The binder covers a surface made mostly of loops on a bacterial Ig-like domain-containing protein, where proline, valine, isoleucine and phenylalanine side chains lie among polar groups and exposed backbone. The starting design is a helical minibinder of 64 residues. All structures and outcomes described here are computed, and none comes from an assay.

Target sequence: MRLQSLWLVACLAATAGCPEGARIVRAGADTGGGSSAGGPATRLAFIVTPSTASAGVTIDPAVQVAAQDSAGVTDTVFTGTVTIGLGSHPDGATLTGTLTVTAVRGVATFSDLRIDRAGSGYTFTASAISLIGATSTSFTVQ

Starting binder sequence: DNIFREAIDYWSIRLKDYPELMEERYEFMKKKFEEYYKKNGNKEEYLEALASLYKMLKEYKESQ

Co-folded model of the target and the binder:
Amino acid sequence: MRLQSLWLVACLAATAGCPEGARIVRAGADTGGGSSAGGPATRLAFIVTPSTASAGVTIDPAVQVAAQDSAGVTDTVFTGTVTIGLGSHPDGATLTGTLTVTAVRGVATFSDLRIDRAGSGYTFTASAISLIGATSTSFTVQ
Amino acid sequence: DNIFREAIDYWSIRLKDYPELMEERYEFMKKKFEEYYKKNGNKEEYLEALASLYKMLKEYKESQ
């Protein structure tokens, strides 16, 4: 379990309470409120990817890419443009659909992607000008 | 609708609450802008973006 919970807050200071930096833990569960985002995003991460897809068939569920801070928390302020492409793929494979979308509350959703060629070892890449890009886990197109 | 302006706008908002990240983000954004410019070649937009980025850094340093 890679739970970045409140317990990562090691109180090493002799003063009362923990150092401010040591309380940078998980967003959501302890801080509540959907109005406050975590820290600024530094990278993209794929949060929904296919394990398999079918050639010529729209990929479902939609592929989702989140803008995340260093703790893996989605920055809901991010509304930038995210571009998806193929990383590893068989020669001649083409990704089609809407390849560039605007993130909504830190998440870019690609709902009409198709790949025209069967093969294994496919990955997606995602890029955004403000963030470090990402590569997905591998998947197979049947 | 300029991709550089999009990046500048995002970081302008976020760095208000995280000013300690300004110098790191300045260097990071310079690298990203250069990478994008090399691929897409729009010199006028790129130079304007660099000027805006530098202005952000300058304003941060003056506020310290």

In the starting model, Tyr10 on binder helix 1 hydrogen-bonds to target Asp75 and the backbone of target Ala41, while binder Arg14 forms a salt bridge with the same aspartate. Binder Trp11, Arg14, Tyr18 and Leu21 gather around target Pro40. Binder Ile3, Phe4, Lys32, Phe33 and Tyr36 lie against target Ile129. Each candidate is made from, and compared with, the best design so far, called the parent sequence.

Scoring I13L, in helix 1, suggests essentially unchanged binding to the target. Isoleucine only grazes target Val77, and leucine rests against it more fully. The added contact brings no clear benefit in this candidate, and the parent sequence is retained.

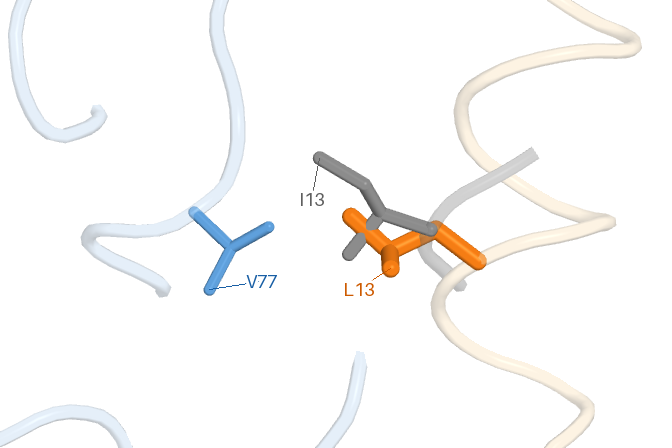
I13L is shown beside target Val77, with the old side chain in gray, the new one in orange and the target in blue. Each close-up shows one of several predicted models, with close polar atoms joined by dashes; the text goes by what most predictions agree on, which may be fewer bonds.

Predicted affinity after I3P in helix 1 and M29L in helix 2 stands above that of the parent sequence. Pro3 keeps the contact with target Ile129 but gives up target Thr81, and Leu29 reaches target Ser130, whereas methionine had no stable partner. Binder Trp11 gains a hydrogen bond to that serine and binder Tyr10 meets target Val77, while binder Glu6 and Phe28 lose some packing. Proline is generally tolerated in the first turn of a helix, but neither replacement can be credited separately. Both are carried forward.

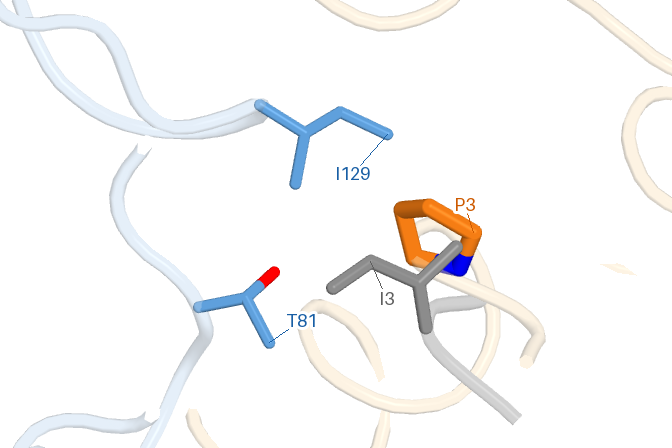
I3P is shown with target Thr81 and Ile129.

For R25N, in helix 2, the predicted outcome is a large loss of affinity. Neither side chain holds a lasting contact with the target, yet the binder shifts, and its Lys32 takes over from Leu29 against target Ser130. Direct contacts do not explain the loss, although asparagine's low helix propensity may contribute. Arg25 stays.

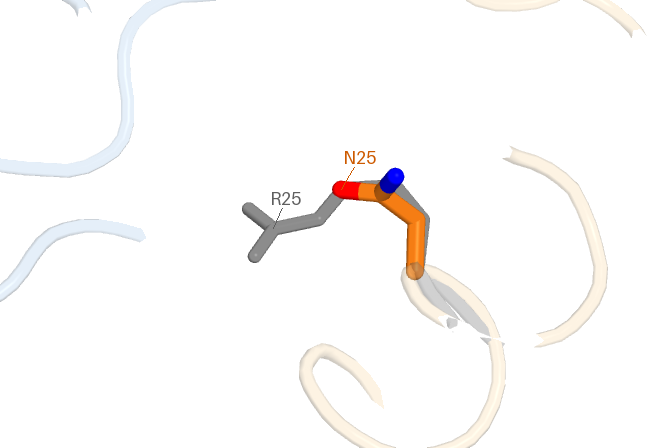
R25N is shown with the old binder laid onto the new pose and no target residue close enough to draw.

Scoring W11R, in helix 1, suggests much poorer binding. Tryptophan lies against target Pro40 and hydrogen-bonds to target Ser130, linking two loops, whereas the arginine candidate cannot be placed reliably on the target. A flexible, charged chain is probably a poor substitute for a ring that offers both a flat face and a hydrogen-bond donor. Trp11 is kept.

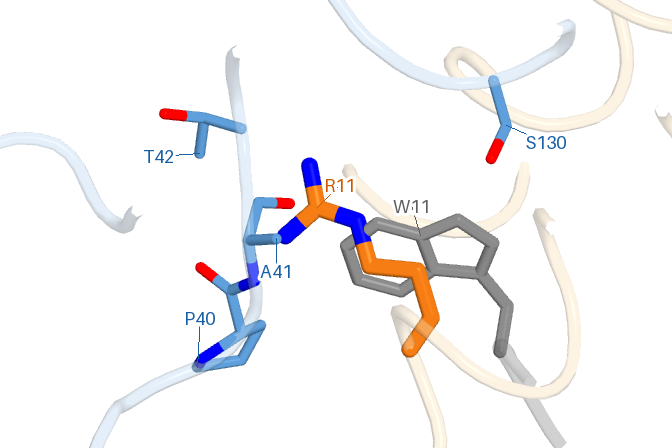
W11R is laid onto the earlier design's pose, with target Pro40, Ala41, Thr42 and Ser130.

Modelled affinity after F33W, in helix 2, falls below that of the parent sequence. Tryptophan preserves the packing against target Ile129 and adds a hydrogen bond to target Ser130. However, the binder moves, and its Glu6 loses a hydrogen bond to the backbone of target Thr81. The larger ring appears to fit only at a cost elsewhere, and it is not adopted.

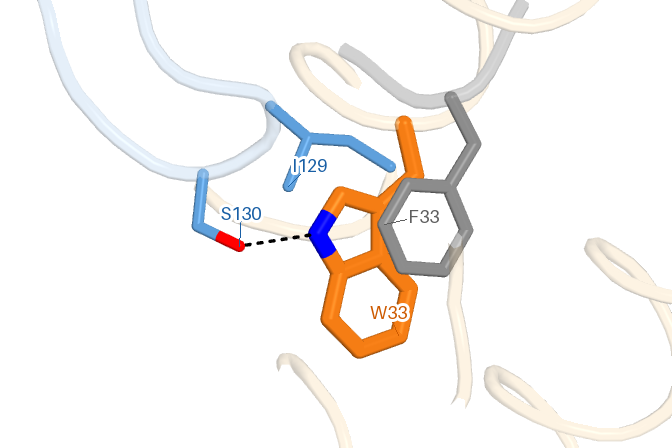
F33W is shown with target Ile129 and Ser130.

For Y10E, in helix 1, the prediction is a large drop in affinity. Tyrosine hydrogen-bonds to the target's Ala41 backbone and Asp75, and lies against Asp75, Val77 and Phe78. In a shifted pose, glutamate keeps only the Phe78 contact and bonds to the backbone of target Thr79, while binder Glu6 and Trp11 each lose a hydrogen bond. Removal of the phenol ring is the likely cause, perhaps aggravated by a negative charge near Asp75. Tyr10 remains.

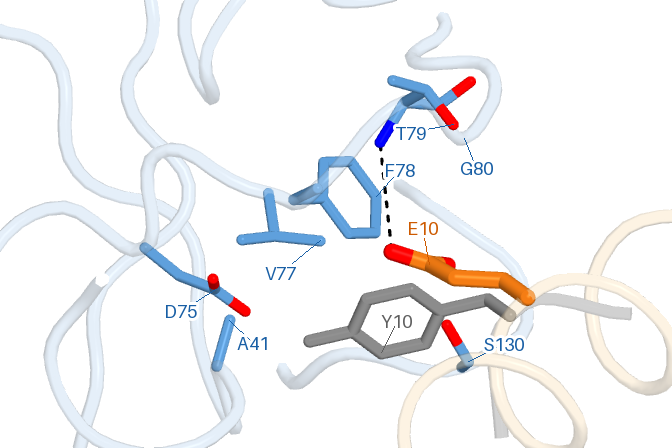
Y10E is shown with target residues including Ala41, Asp75, Val77, Phe78 and Thr79.

Scoring F33L together with Y36F, both in helix 2, suggests much weaker binding. Both original rings contact target Ile129, and the candidate has no dependable bound arrangement. The smaller side chains may enclose the isoleucine less well, but their effects cannot be separated. Neither is retained.

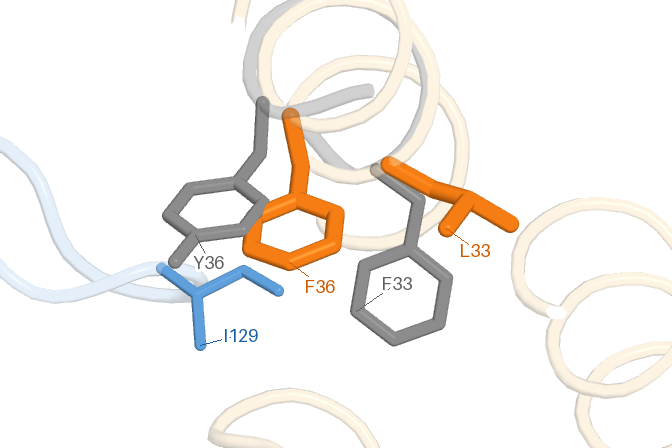
F33L and Y36F are laid onto the earlier design's pose, beside target Ile129.

Computed affinity after Y10T stands far below that of the parent sequence, and the model settles on no trustworthy complex. Threonine has a hydroxyl but is probably too short to reach from helix 1 to target Ala41 and Asp75 as tyrosine does. Because a neutral residue also fares badly here, charge alone is unlikely to explain the glutamate result. The replacement is discarded.

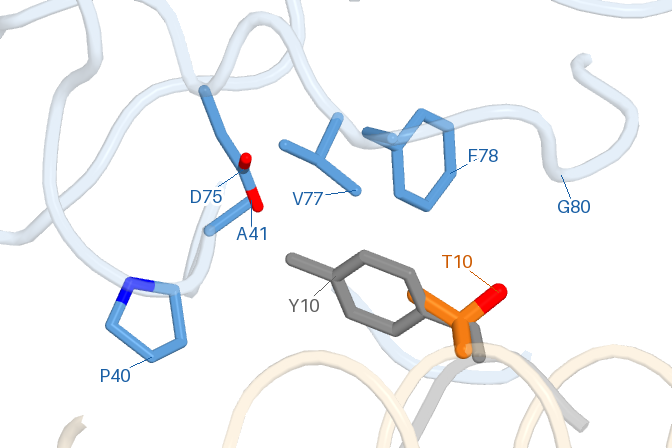
Y10T is shown with target residues including Pro40, Ala41, Asp75, Val77 and Phe78.

For A7T in helix 1 combined with K32E in helix 2, a large loss of affinity is predicted. Ala7 lightly brushes target Ile129 and Ser130, and Lys32 hydrogen-bonds to the backbone of target Leu131. The candidate's placement is uncertain. Threonine may crowd the interface, and glutamate cannot donate lysine's hydrogen bond, so either could be responsible. Both are dropped.

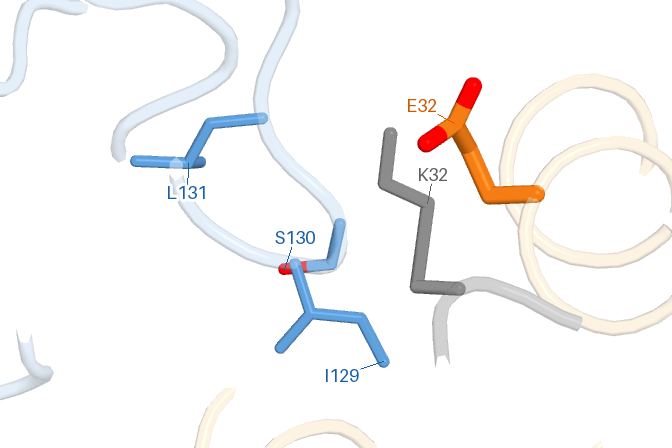
K32E is shown with target Ile129, Ser130 and Leu131.

Scoring K32V suggests far poorer binding. Valine touches target Ile129 and Ser130 but forfeits the bond to the Leu131 backbone, and binder Phe4 leaves Ile129 as the pose shifts. Both replacements at this helix 2 position are consistent with a need for a long hydrogen-bond donor. Lys32 is kept.

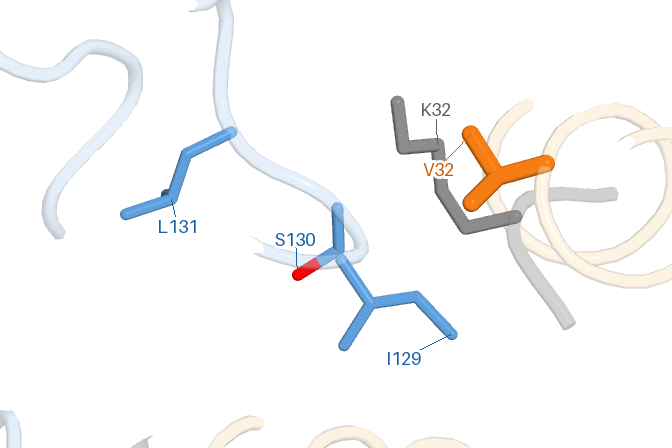
K32V is shown with target Ile129, Ser130 and Leu131.

Expected affinity after Y36Q, in helix 2, lies far below that of the parent sequence. Glutamine still contacts target Ile129, and binder Phe28 gains contact with target Ser130, but binder Trp11 loses its hydrogen bond to that serine. An aromatic ring probably covers the nonpolar isoleucine better than a flexible amide does. Tyr36 stays.

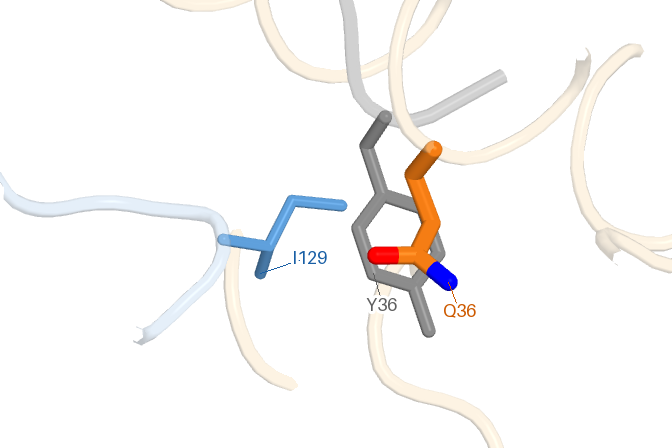
Y36Q is shown beside target Ile129.

For F33K, in helix 2, the computed outcome is a large loss of affinity. Phenylalanine sits against target Ile129, while the lysine candidate yields no convincing pose. Taken with the tryptophan and leucine candidates, this suggests a preference for a nonpolar ring of phenylalanine's size. The parent sequence is unchanged.

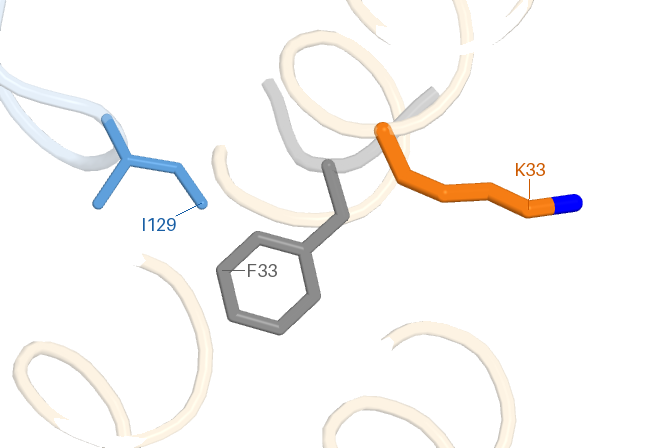
F33K is laid onto the earlier design's pose, beside target Ile129.

Scoring L21M, in helix 2, suggests better binding to the target. Both side chains rest on target Pro40, so no new partner accounts for the gain. The longer, unbranched methionine may adapt more closely to the proline ring. Met21 joins the parent sequence.

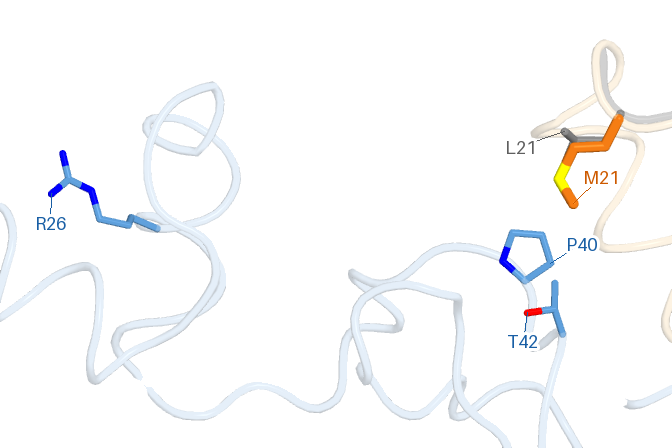
L21M is shown with target Arg26, Pro40 and Thr42.

Predicted affinity after I13L, now made alongside Pro3, Met21 and Leu29, stands above that of the parent sequence. Here isoleucine has no persistent target contact, and leucine just reaches target Val77. So light a touch hardly explains the gain, particularly as the same replacement was neutral earlier. Its effect appears to depend on the surrounding sequence. Leu13 is carried forward.

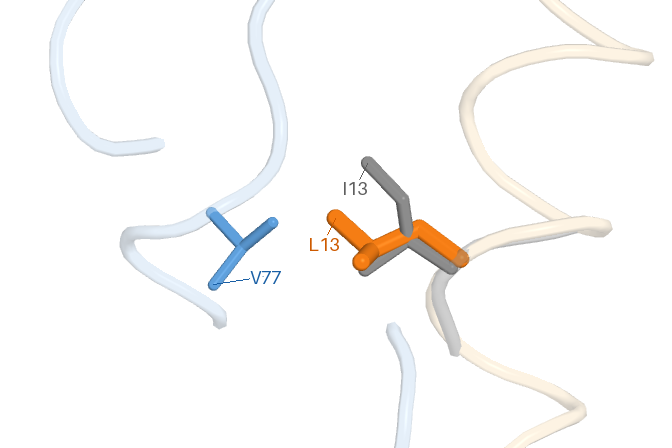
I13L is shown beside target Val77.

For L50K, in helix 3, the prediction is no appreciable change in affinity. Neither leucine nor lysine engages the target in a sustained way, which may be why the new charge is tolerated. The parent sequence keeps Leu50.

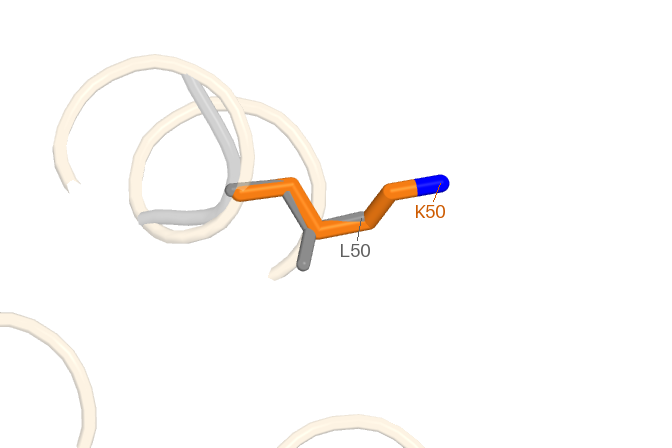
L50K is shown with no target residue close enough to draw.

Scoring N42M, in the loop between helices 2 and 3, suggests much poorer binding. Neither residue has a stable target contact, although binder Tyr18 loses a hydrogen bond to the backbone of target Gly38. The effect is presumably indirect: asparagine often supports turns and helix starts, and methionine may do so less well. Asn42 is retained.

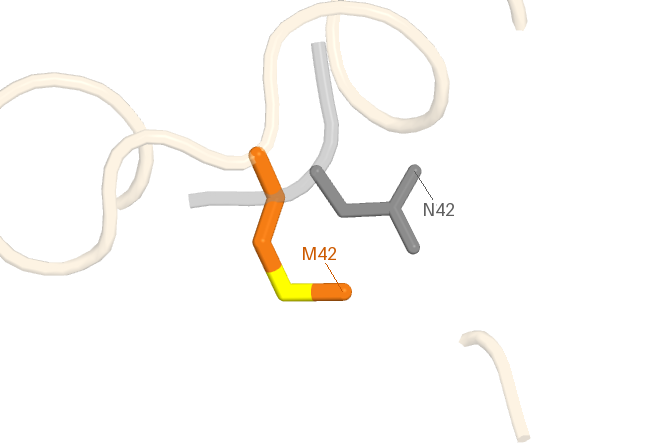
N42M is shown with no target residue within drawing range.

Modelled affinity after the loop replacement N42M together with Y54E, in helix 3, stands far below that of the parent sequence. Neither position contacts the target consistently, before or after. Binder Leu13 settles against target Val77, but binder Trp11 loses its bond to target Ser130. N42M alone already gives a large predicted loss, and Y54E does not rescue it. Neither is adopted.

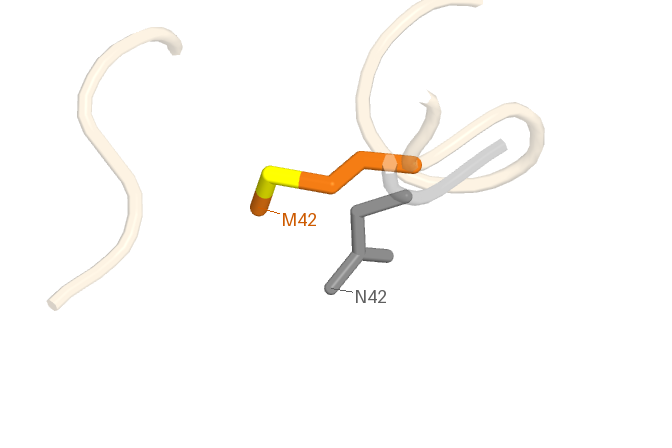
N42M is shown in the double replacement, with no target residue near enough to draw.

The best design overall carries I3P, I13L, L21M and M29L. It is predicted to bind far better than the starting design, and its interface is modelled with confidence.

Final binder sequence: DNPFREAIDYWSLRLKDYPEMMEERYEFLKKKFEEYYKKNGNKEEYLEALASLYKMLKEYKESQ

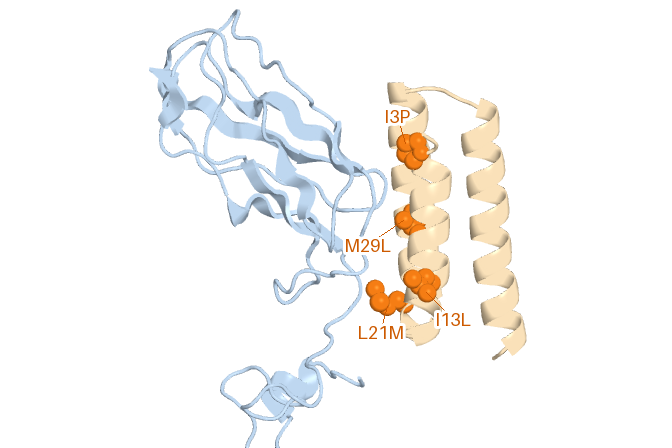
The whole final complex is shown with the target in pale blue, the binder in pale orange and the side chains that differ from the start as orange spheres.

The predictions favor a binder that covers target Pro40 and Ile129 with aromatic and other nonpolar side chains while hydrogen-bonding to nearby polar groups. On binder helix 1, this means tyrosine at position 10 for target Ala41 and Asp75, and tryptophan at 11 to span target Pro40 and Ser130. On helix 2, it means lysine at 32 for the backbone of target Leu131, with phenylalanine at 33 and tyrosine at 36 against Ile129. Binder Met21, the Pro3 and Leu29 pair and, in their presence, Leu13 improve predicted binding. Binder Phe4, Glu6, Arg14, Tyr18 and Phe28 also form the interface, although alternatives to them are untested.

The predictions disfavor charged or smaller polar residues in place of the binder's rings at 10, 11, 33 and 36, a bulkier ring at 33, and removal of the donor at 32. They also argue against asparagine at 25 and methionine at 42, positions that appear to matter without any lasting contact with the target.